# Side-chain preferences at a nanobody interface with a DUF2188 domain-containing protein

The surface covered by the binder centred on a helix of a DUF2188 domain-containing protein from Cellulomonadaceae. It extended to neighbouring loops bearing tryptophans and to a short helical stretch near the C-terminus. The binder was a 121-residue nanobody, numbered here sequentially rather than by an antibody scheme. All structures and effects on binding were computed, and none was measured.

Target sequence: MVQVHTVYEAYTWRNMVDGLQQGTPWTSRTTAVAEGRAIAIELACEHSVHDVDGSVLERRDYGAAEPGVWPGAMRYTA

Starting nanobody: EVQLVESGGGTVQPGGSLRLSCEVSGTFSFIARMGWDRQAPGKQRELVATIGSLGKKNYADSVKGRFAISRDKDKNTVYLEMNNLKPEDTAVYYCDVLGLYDDNGEFEDSWGQGTQVTVSS

Predicted starting complex, target first:
Amino acid sequence: MVQVHTVYEAYTWRNMVDGLQQGTPWTSRTTAVAEGRAIAIELACEHSVHDVDGSVLERRDYGAAEPGVWPGAMRYTA
Amino acid sequence: EVQLVESGGGTVQPGGSLRLSCEVSGTFSFIARMGWDRQAPGKQRELVATIGSLGKKNYADSVKGRFAISRDKDKNTVYLEMNNLKPEDTAVYYCDVLGLYDDNGEFEDSWGQGTQVTVSS
């Protein structure tokens, strides 16, 4: 089961997938969370955000969405 | 803010092939998804193919097995190889990207001006 974890480690925020860092270490939590959400949407899996103390700040499951389709971010016009 | 430059459109006979390219430049934190849409006259714009930041590809059912999306990680360039083209593939094809352009956590869609693909005998 694939999951994306946004975590704080070594003074940066980073995204972990199956124990491996994906993407970039960020100083901004907001940017790292955005990257982690994008990865989770691409993989159609759960995204959890962990605070510095390890507690879970948020958790969202993208498993019901179509893989690679960004919820609400793209609109088609006629 | 980014700039998108599309190329590779044209006119071909049924069964022909074309390769579209889109080069992305400008300022951004990261690009979450790149892709291609198309719009035929009198029809709604439809998604053709996407490729995510990890390289996962998705296709509309109407083009599976005929079209192939790819990206060059070093150049922020996305390609669409279109094979076995049919008259119903005639449309303006738009490169699109979903990117984070500042650190506010809000993604924005960006589109190119489009490139015409015409499939006619």

In the starting model, CDR1 lay against the target's Trp26, Ala34 and Glu35, CDR2 hydrogen-bonded to its Glu42, and CDR3 reached from its Thr31 to its Trp70 and Met74. Each step made replacements in the best design so far and was compared with that design.

## The CDR2 turn and CDR1

The first step, Ser53→Gly/Gly55→Phe in CDR2, left predicted binding about the same and was not kept. Both positions retained backbone hydrogen bonds to the target's Glu42, although the serine's side-chain bond disappeared, as did the bond from the binder's Gly105 to the target's Arg37. The new phenyl ring found no partner. Backbone bonds need no particular side chain, which may explain the tolerance.

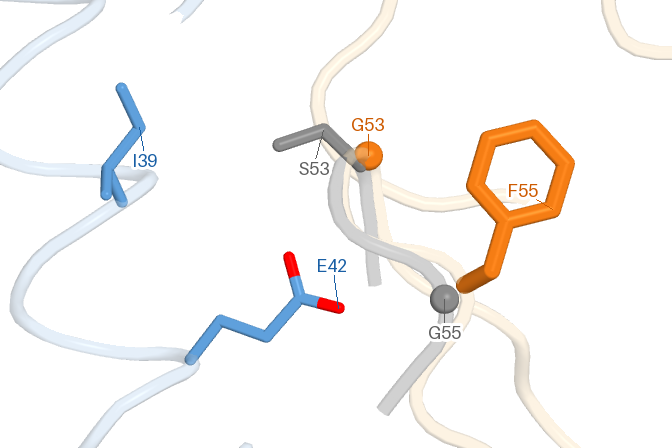
Ser53→Gly/Gly55→Phe near the target's Ile39 and Glu42, with old side chains in gray, new ones in orange and target residues in blue. Dashes in these pictures mark polar contacts in a single prediction; the description keeps to bonds found in a majority of the models.

Ser29→Ile/Arg33→Ser/Leu98→Lys was predicted to weaken binding greatly and was discarded. The binder's Ser29 had only grazed the target's Trp26, and Arg33 its Gly68 and Trp70, whereas Leu98 in CDR3 had rested against Trp70. The variant could not be placed reliably. Trading that hydrophobic contact for a charge may have been costly, but the replacements were not separated.

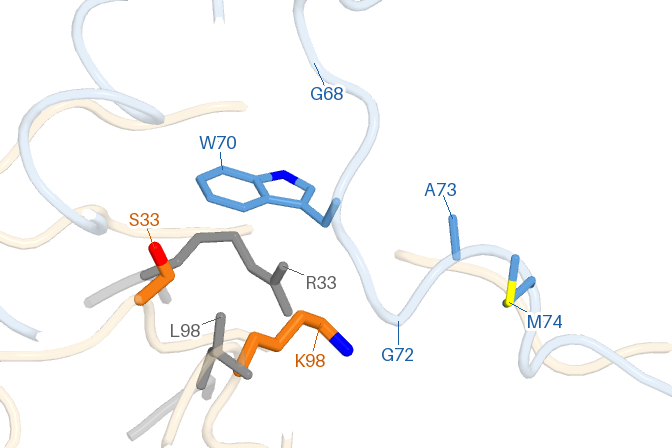
Arg33→Ser/Leu98→Lys beside the target's Gly68, Trp70 and Met74.

Phe30→Tyr, made alone in CDR1, came out behind in the prediction and was dropped. The phenylalanine had nestled among the target's Trp26, Ala34 and Glu35, while tyrosine gave no dependable binding position. Since the two differ only by a hydroxyl, the site may lack room or a partner for a polar tip.

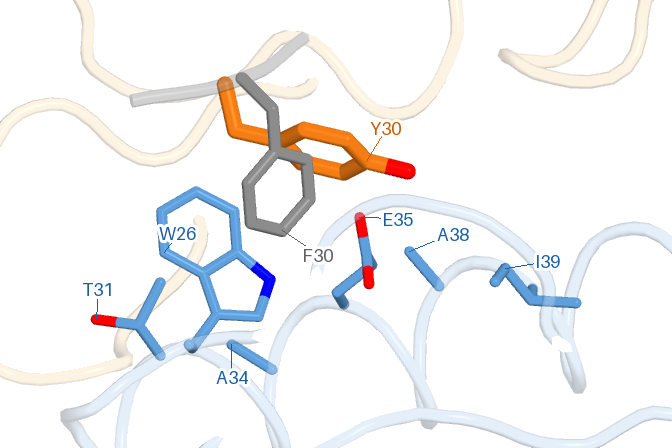
Phe30→Tyr among the target's Trp26, Ala34, Glu35 and Ala38.

With Ser29→Leu/Arg33→Val/Asn104→Ser, the nanobody was predicted to bind more tightly, and this became the best design so far. In CDR1, glancing contacts became firm ones: Leu29 met the target's Trp26, and Val33 its Trp70. Position 104 in CDR3 still only brushed the target's Thr30. The binder's Asn58 also reached the target's Gly68, while Phe107 left Trp70. Covering indole rings with aliphatic side chains plausibly helped, although no single replacement could be credited.

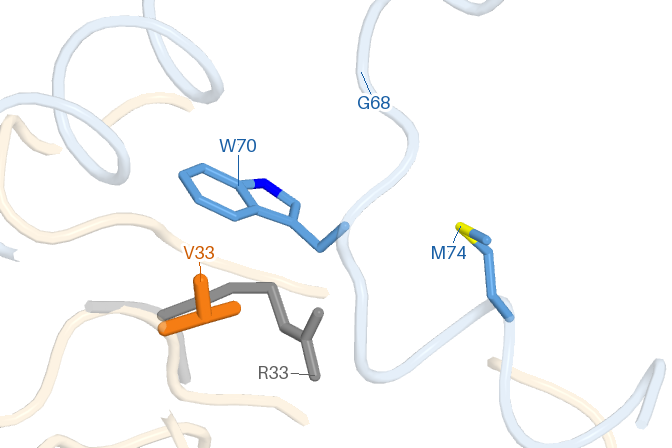
Arg33→Val near the target's Gly68, Trp70 and Met74.

## The face of the helix and its margins

Phe30→Met/Leu54→Tyr/Leu100→Glu was expected to reduce affinity sharply and was set aside. The binder's Phe30 had contacted the target's Trp26 and Glu35, Leu54 its Glu42 and Leu43, and Leu100 its Thr31 and Ala34. No trustworthy complex emerged. Hydrophobic contacts along the helix had been reshaped or given a charge all at once, so their separate costs were unknown.

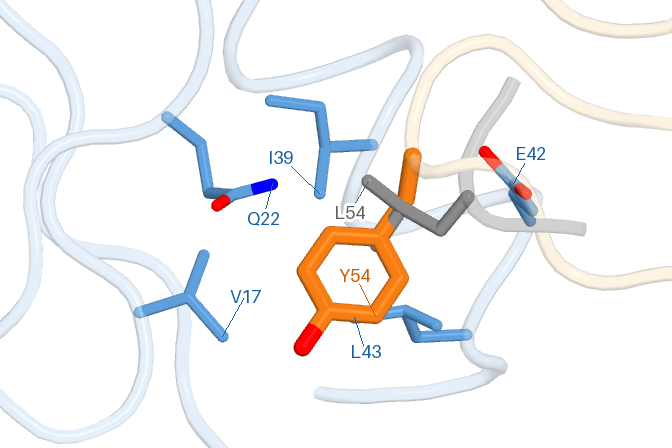
Leu54→Tyr near the target's Gln22, Ile39, Glu42 and Leu43.

The next step, Ser53→Thr/Phe107→Gly, was predicted to weaken binding and was not retained. Threonine kept only the backbone bond to the target's Glu42, and glycine gave up the contacts that Phe107 in CDR3 had made with the target's Ala34 and Ala38. Because the serine's side-chain bond had seemed dispensable earlier, the likelier cause was uncovering these alanines, whose small side chains leave room for a ring.

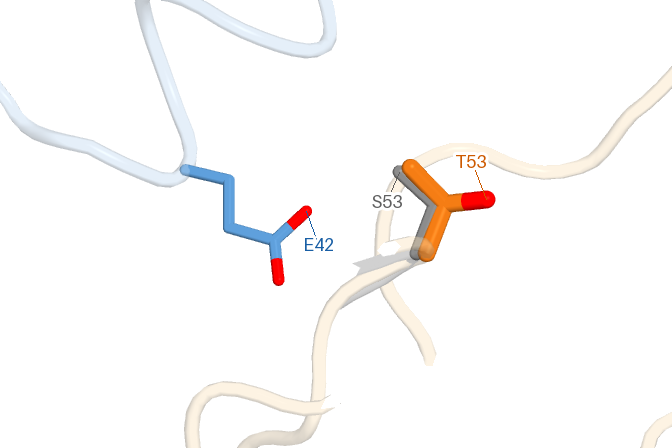
Ser53→Thr beside the target's Glu42.

Leu29→Ile/Ser104→Pro also came out behind in the prediction and was abandoned. Neither new residue held a contact, so the leucine's hold on the target's Trp26 and the serine's faint touch on its Thr30 were lost. The nanobody shifted, bringing its Ile31 against the target's Glu35 and Val33 against Ala38 and Ile41, while Phe30 left Glu35. Isoleucine branches closer to the backbone and may have reached Trp26 poorly, though proline could also have altered CDR3.

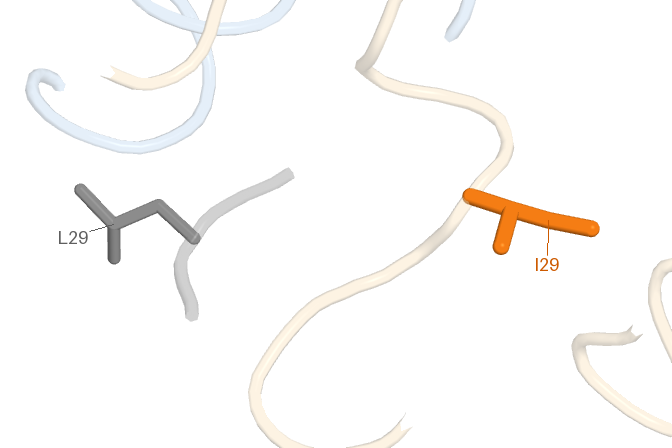
Leu29→Ile, with the old binder laid onto the new pose and no target residue close enough to be drawn.

The single replacement Leu54→Asn was predicted to weaken binding severely and was rejected. In CDR2, the leucine had lain against the target's Glu42 and Leu43 while its backbone bonded to Glu42. With asparagine, the binding position became uncertain. Asparagine is similar in size but polar, suggesting that this part of the helix needed a nonpolar partner.

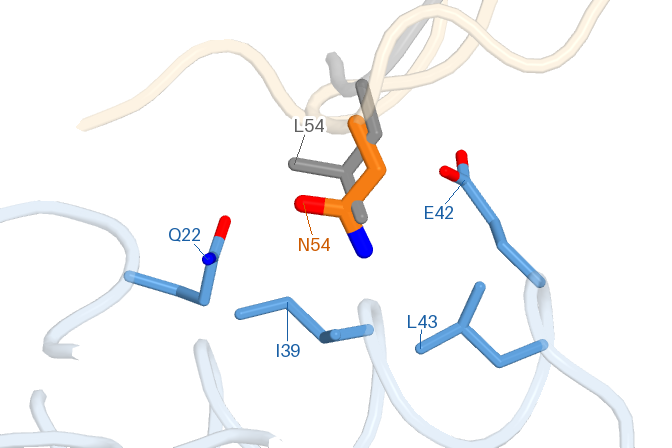
Leu54→Asn near the target's Gln22, Ile39, Glu42 and Leu43.

## Around the target's Glu42 and Trp70

Gly52→Arg/Ser53→Asn/Gly55→Ala made little difference to predicted binding and was not adopted. Arginine lay against the target's Glu42, which glycine had scarcely reached, but formed no salt bridge despite its opposite charge. Positions 53 and 55 kept their backbone bonds to Glu42, the serine's side-chain bond was lost, and the binder's Phe107 left the target's Ala38. The turn again appeared to depend on its backbone at these positions.

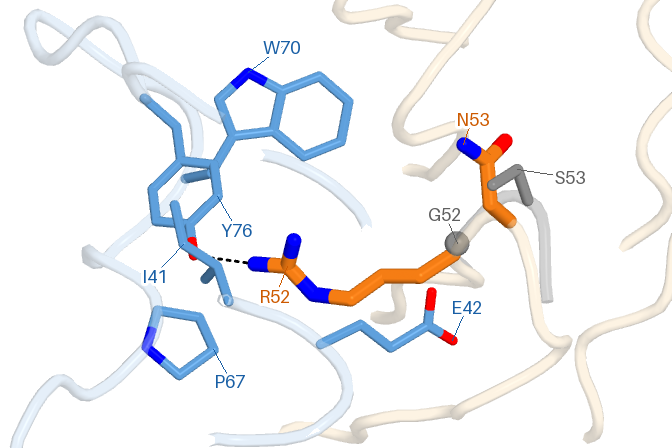
Gly52→Arg/Ser53→Asn near the target's Ile41, Glu42 and Trp70.

For Thr50→Tyr/Gly105→Ser, too, the prediction was essentially level, and the best design so far stood. Tyrosine in CDR2 extended the threonine's contact with the target's Trp70 to Pro71. Serine in CDR3 made a backbone hydrogen bond to the target's Arg37, previously only skimmed, and the binder's Leu98 reached the target's Met74. These added contacts brought no evident advantage.

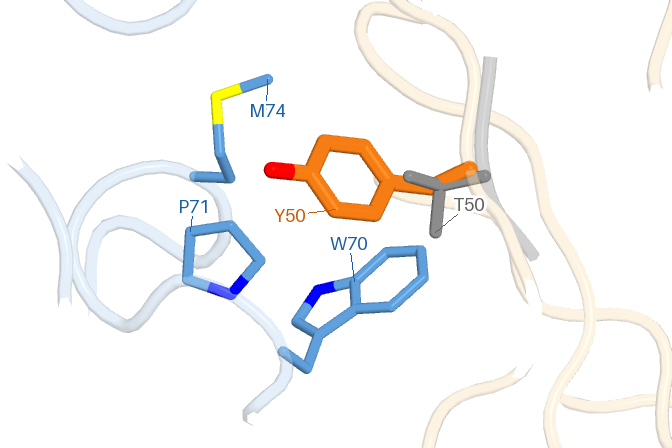
Thr50→Tyr beside the target's Trp70, Pro71 and Met74.

## CDR1 and CDR3 along the helix and C-terminal stretch

Phe30→Arg/Val33→Asp came out far behind in the prediction and was discarded. The binder's Phe30 had rested on the target's Trp26 and Glu35, and Val33 on its Trp70, but the variant found no convincing placement. Charged groups are costly to remove from water, which probably outweighed any attraction between arginine and Glu35.

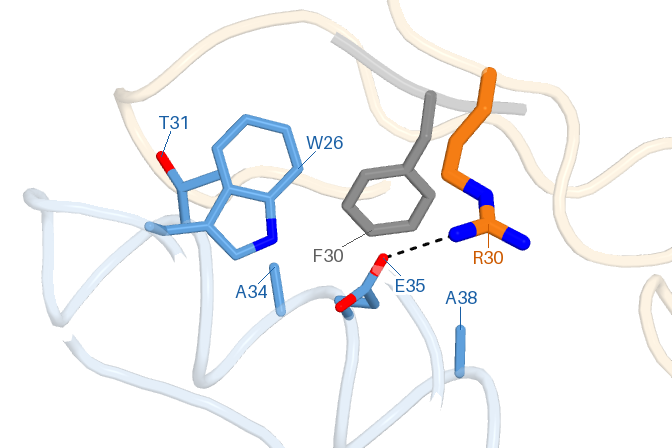
Phe30→Arg among the target's Trp26, Ala34, Glu35 and Ala38.

Phe30→Asn/Phe107→Trp was likewise expected to reduce affinity greatly and was dropped. With no reliable complex, neither the CDR1 contacts with the target's Trp26 and Glu35 nor the CDR3 contacts with its Ala34 and Ala38 could be confirmed. Losing the ring at position 30 might have sufficed, so tryptophan's own effect at 107 remained unknown.

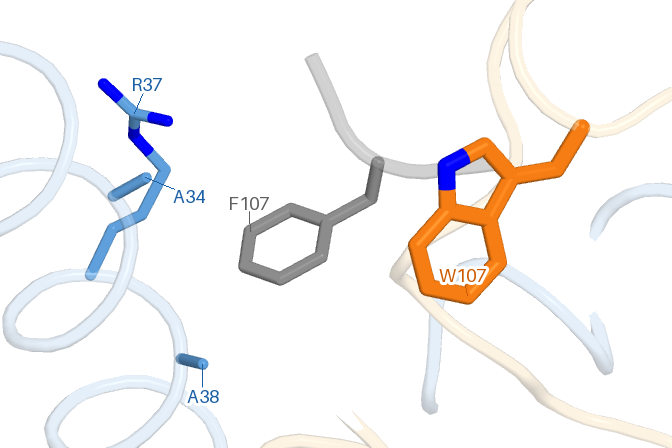
Phe107→Trp near the target's Ala34, Arg37 and Ala38, with the variant laid onto the earlier design's pose.

Asp109→Glu in CDR3 was predicted to strengthen binding and was carried forward. The aspartate had by then formed a salt bridge with the target's Arg75. Glutamate, one methylene longer, lay against the target's Met74 instead, and the binder's Asn58 lost contact with the target's Gly68. The gain belonged to this replacement, but the contacts did not readily explain it.

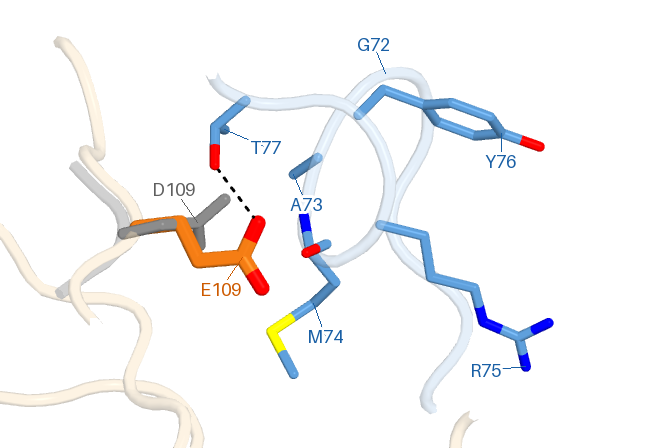
Asp109→Glu near the target's Met74, Arg75 and Tyr76.

With Gly105→Trp, the nanobody was predicted to bind far more weakly, and glycine was retained. This CDR3 residue had lightly touched the target's Thr30, Ala34 and Arg37, whereas tryptophan yielded no credible docking. Serine had been tolerated here, so the indole was probably too bulky for a position so near the helix.

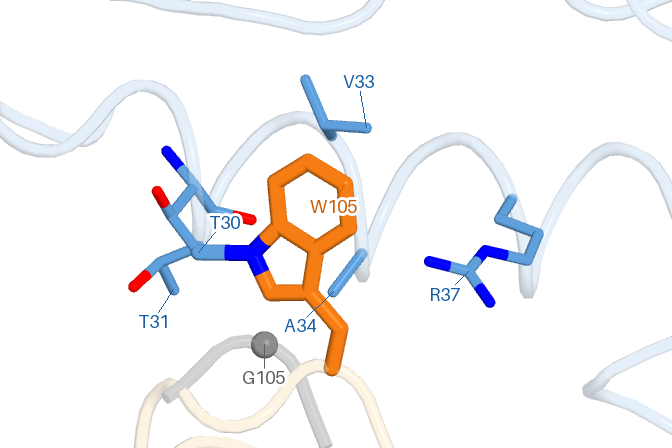
Gly105→Trp beside the target's Thr30, Ala34 and Arg37.

## CDR2 and CDR3 with the flanking tryptophans

Ser53→Leu/Asp96→Ser was expected to enhance affinity and became the best design so far. Leucine kept the backbone bond to the target's Glu42 without the serine's side-chain bond, and the binder's neighbouring Leu54 gained contacts with the target's Gln22 and Ile39. Position 96, at the base of CDR3, had no lasting target contact before or after. CDR2 may have settled more snugly, but an indirect benefit from removing the aspartate's charge could not be excluded.

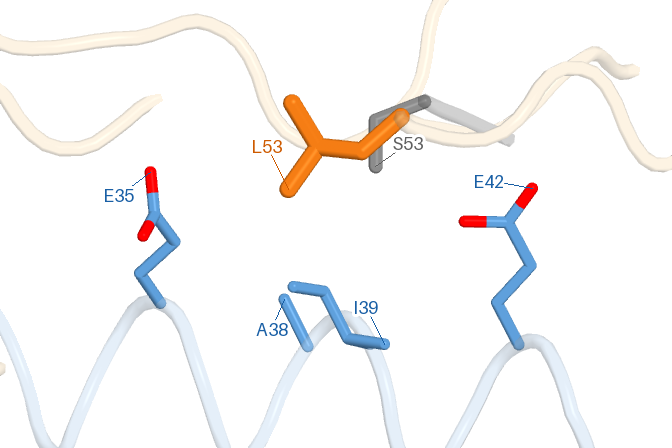
Ser53→Leu near the target's Glu35, Ala38, Ile39 and Glu42.

Leu98→Pro/Asp103→Thr was predicted to weaken binding markedly and was not kept. Proline still met the target's Trp70, while threonine lost the aspartate's slight contacts with its Ser28, Thr30 and Thr31. The binder moved: Tyr101 reached the target's Ala34, but Leu100 left Thr31 and framework Leu47 left Tyr76. Proline restricts the backbone and may have reshaped CDR3, although its effect was not isolated.

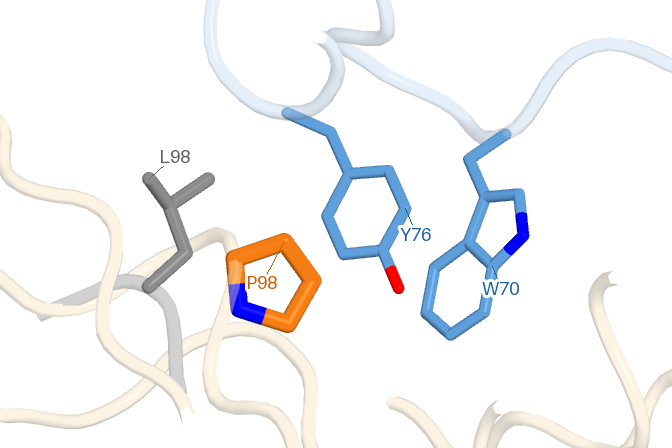
Leu98→Pro near the target's Trp70 and Tyr76.

Leu29→Ile/Leu53→Ser/Glu109→Asp fell far behind in the prediction and was rejected. Isoleucine again failed to hold the target's Trp26. Serine touched the target's Ala38 and kept the backbone bond to Glu42, and aspartate restored the salt bridge to Arg75, which glutamate by then only brushed. The nanobody shifted, its Phe28 reaching Trp26 while Phe30 left the target's Glu35, Val33 left Trp70 and Leu54 left Gln22. The recovered salt bridge evidently did not compensate for this rearrangement.

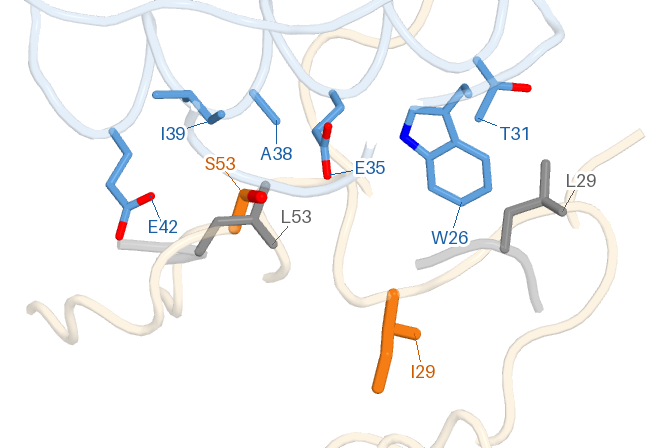
Leu53→Ser/Leu29→Ile with the target's Trp26, Glu35, Ala38 and Glu42.

## The interface as a whole

The best design overall carried Ser29→Leu/Arg33→Val/Ser53→Leu/Asp96→Ser/Asn104→Ser/Asp109→Glu. It was predicted to bind far more tightly than the starting nanobody, with moderate confidence in the modelled interface.

Final nanobody: EVQLVESGGGTVQPGGSLRLSCEVSGTFLFIAVMGWDRQAPGKQRELVATIGLLGKKNYADSVKGRFAISRDKDKNTVYLEMNNLKPEDTAVYYCSVLGLYDDSGEFEESWGQGTQVTVSS

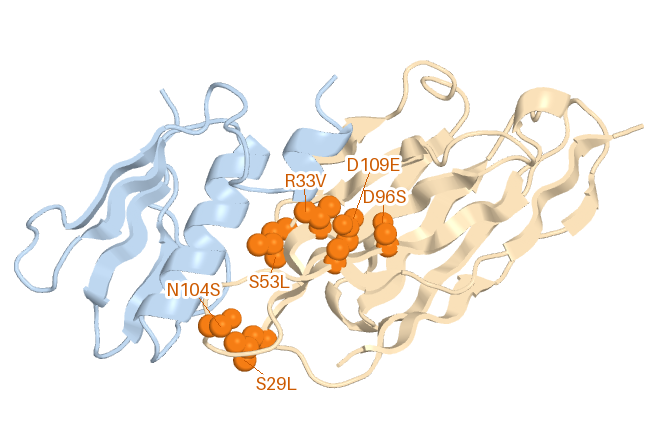
The whole final complex, with the target in pale blue, the binder in pale orange and side chains that differ from the start as orange spheres.

The predictions favored nonpolar side chains of suitable shape over the target's helix and tryptophans. Single replacements supported the binder's Phe30, against the target's Trp26, Ala34 and Glu35, and Leu54, against its Gln22, Ile39, Glu42 and Leu43. Combined replacements pointed less directly to Leu29 on Trp26, Val33 and Leu98 on Trp70, Leu100 on Thr31 and Phe107 on Ala34.

The target's Glu42 was served by backbone hydrogen bonds from binder positions 53 to 56, with varied side chains tolerated at 53 and 55 and leucine at 53 in the best design. Framework Asp37 and Leu47 met the target's Tyr76, and Trp111 met its Arg75. The predictions also favored a small residue at 105 and glutamate over aspartate at 109, even without the salt bridge. They disfavored polar replacements at 30 and 54, bulk at 105 and, less certainly, isoleucine at 29, proline in CDR3 and charges at the hydrophobic contacts.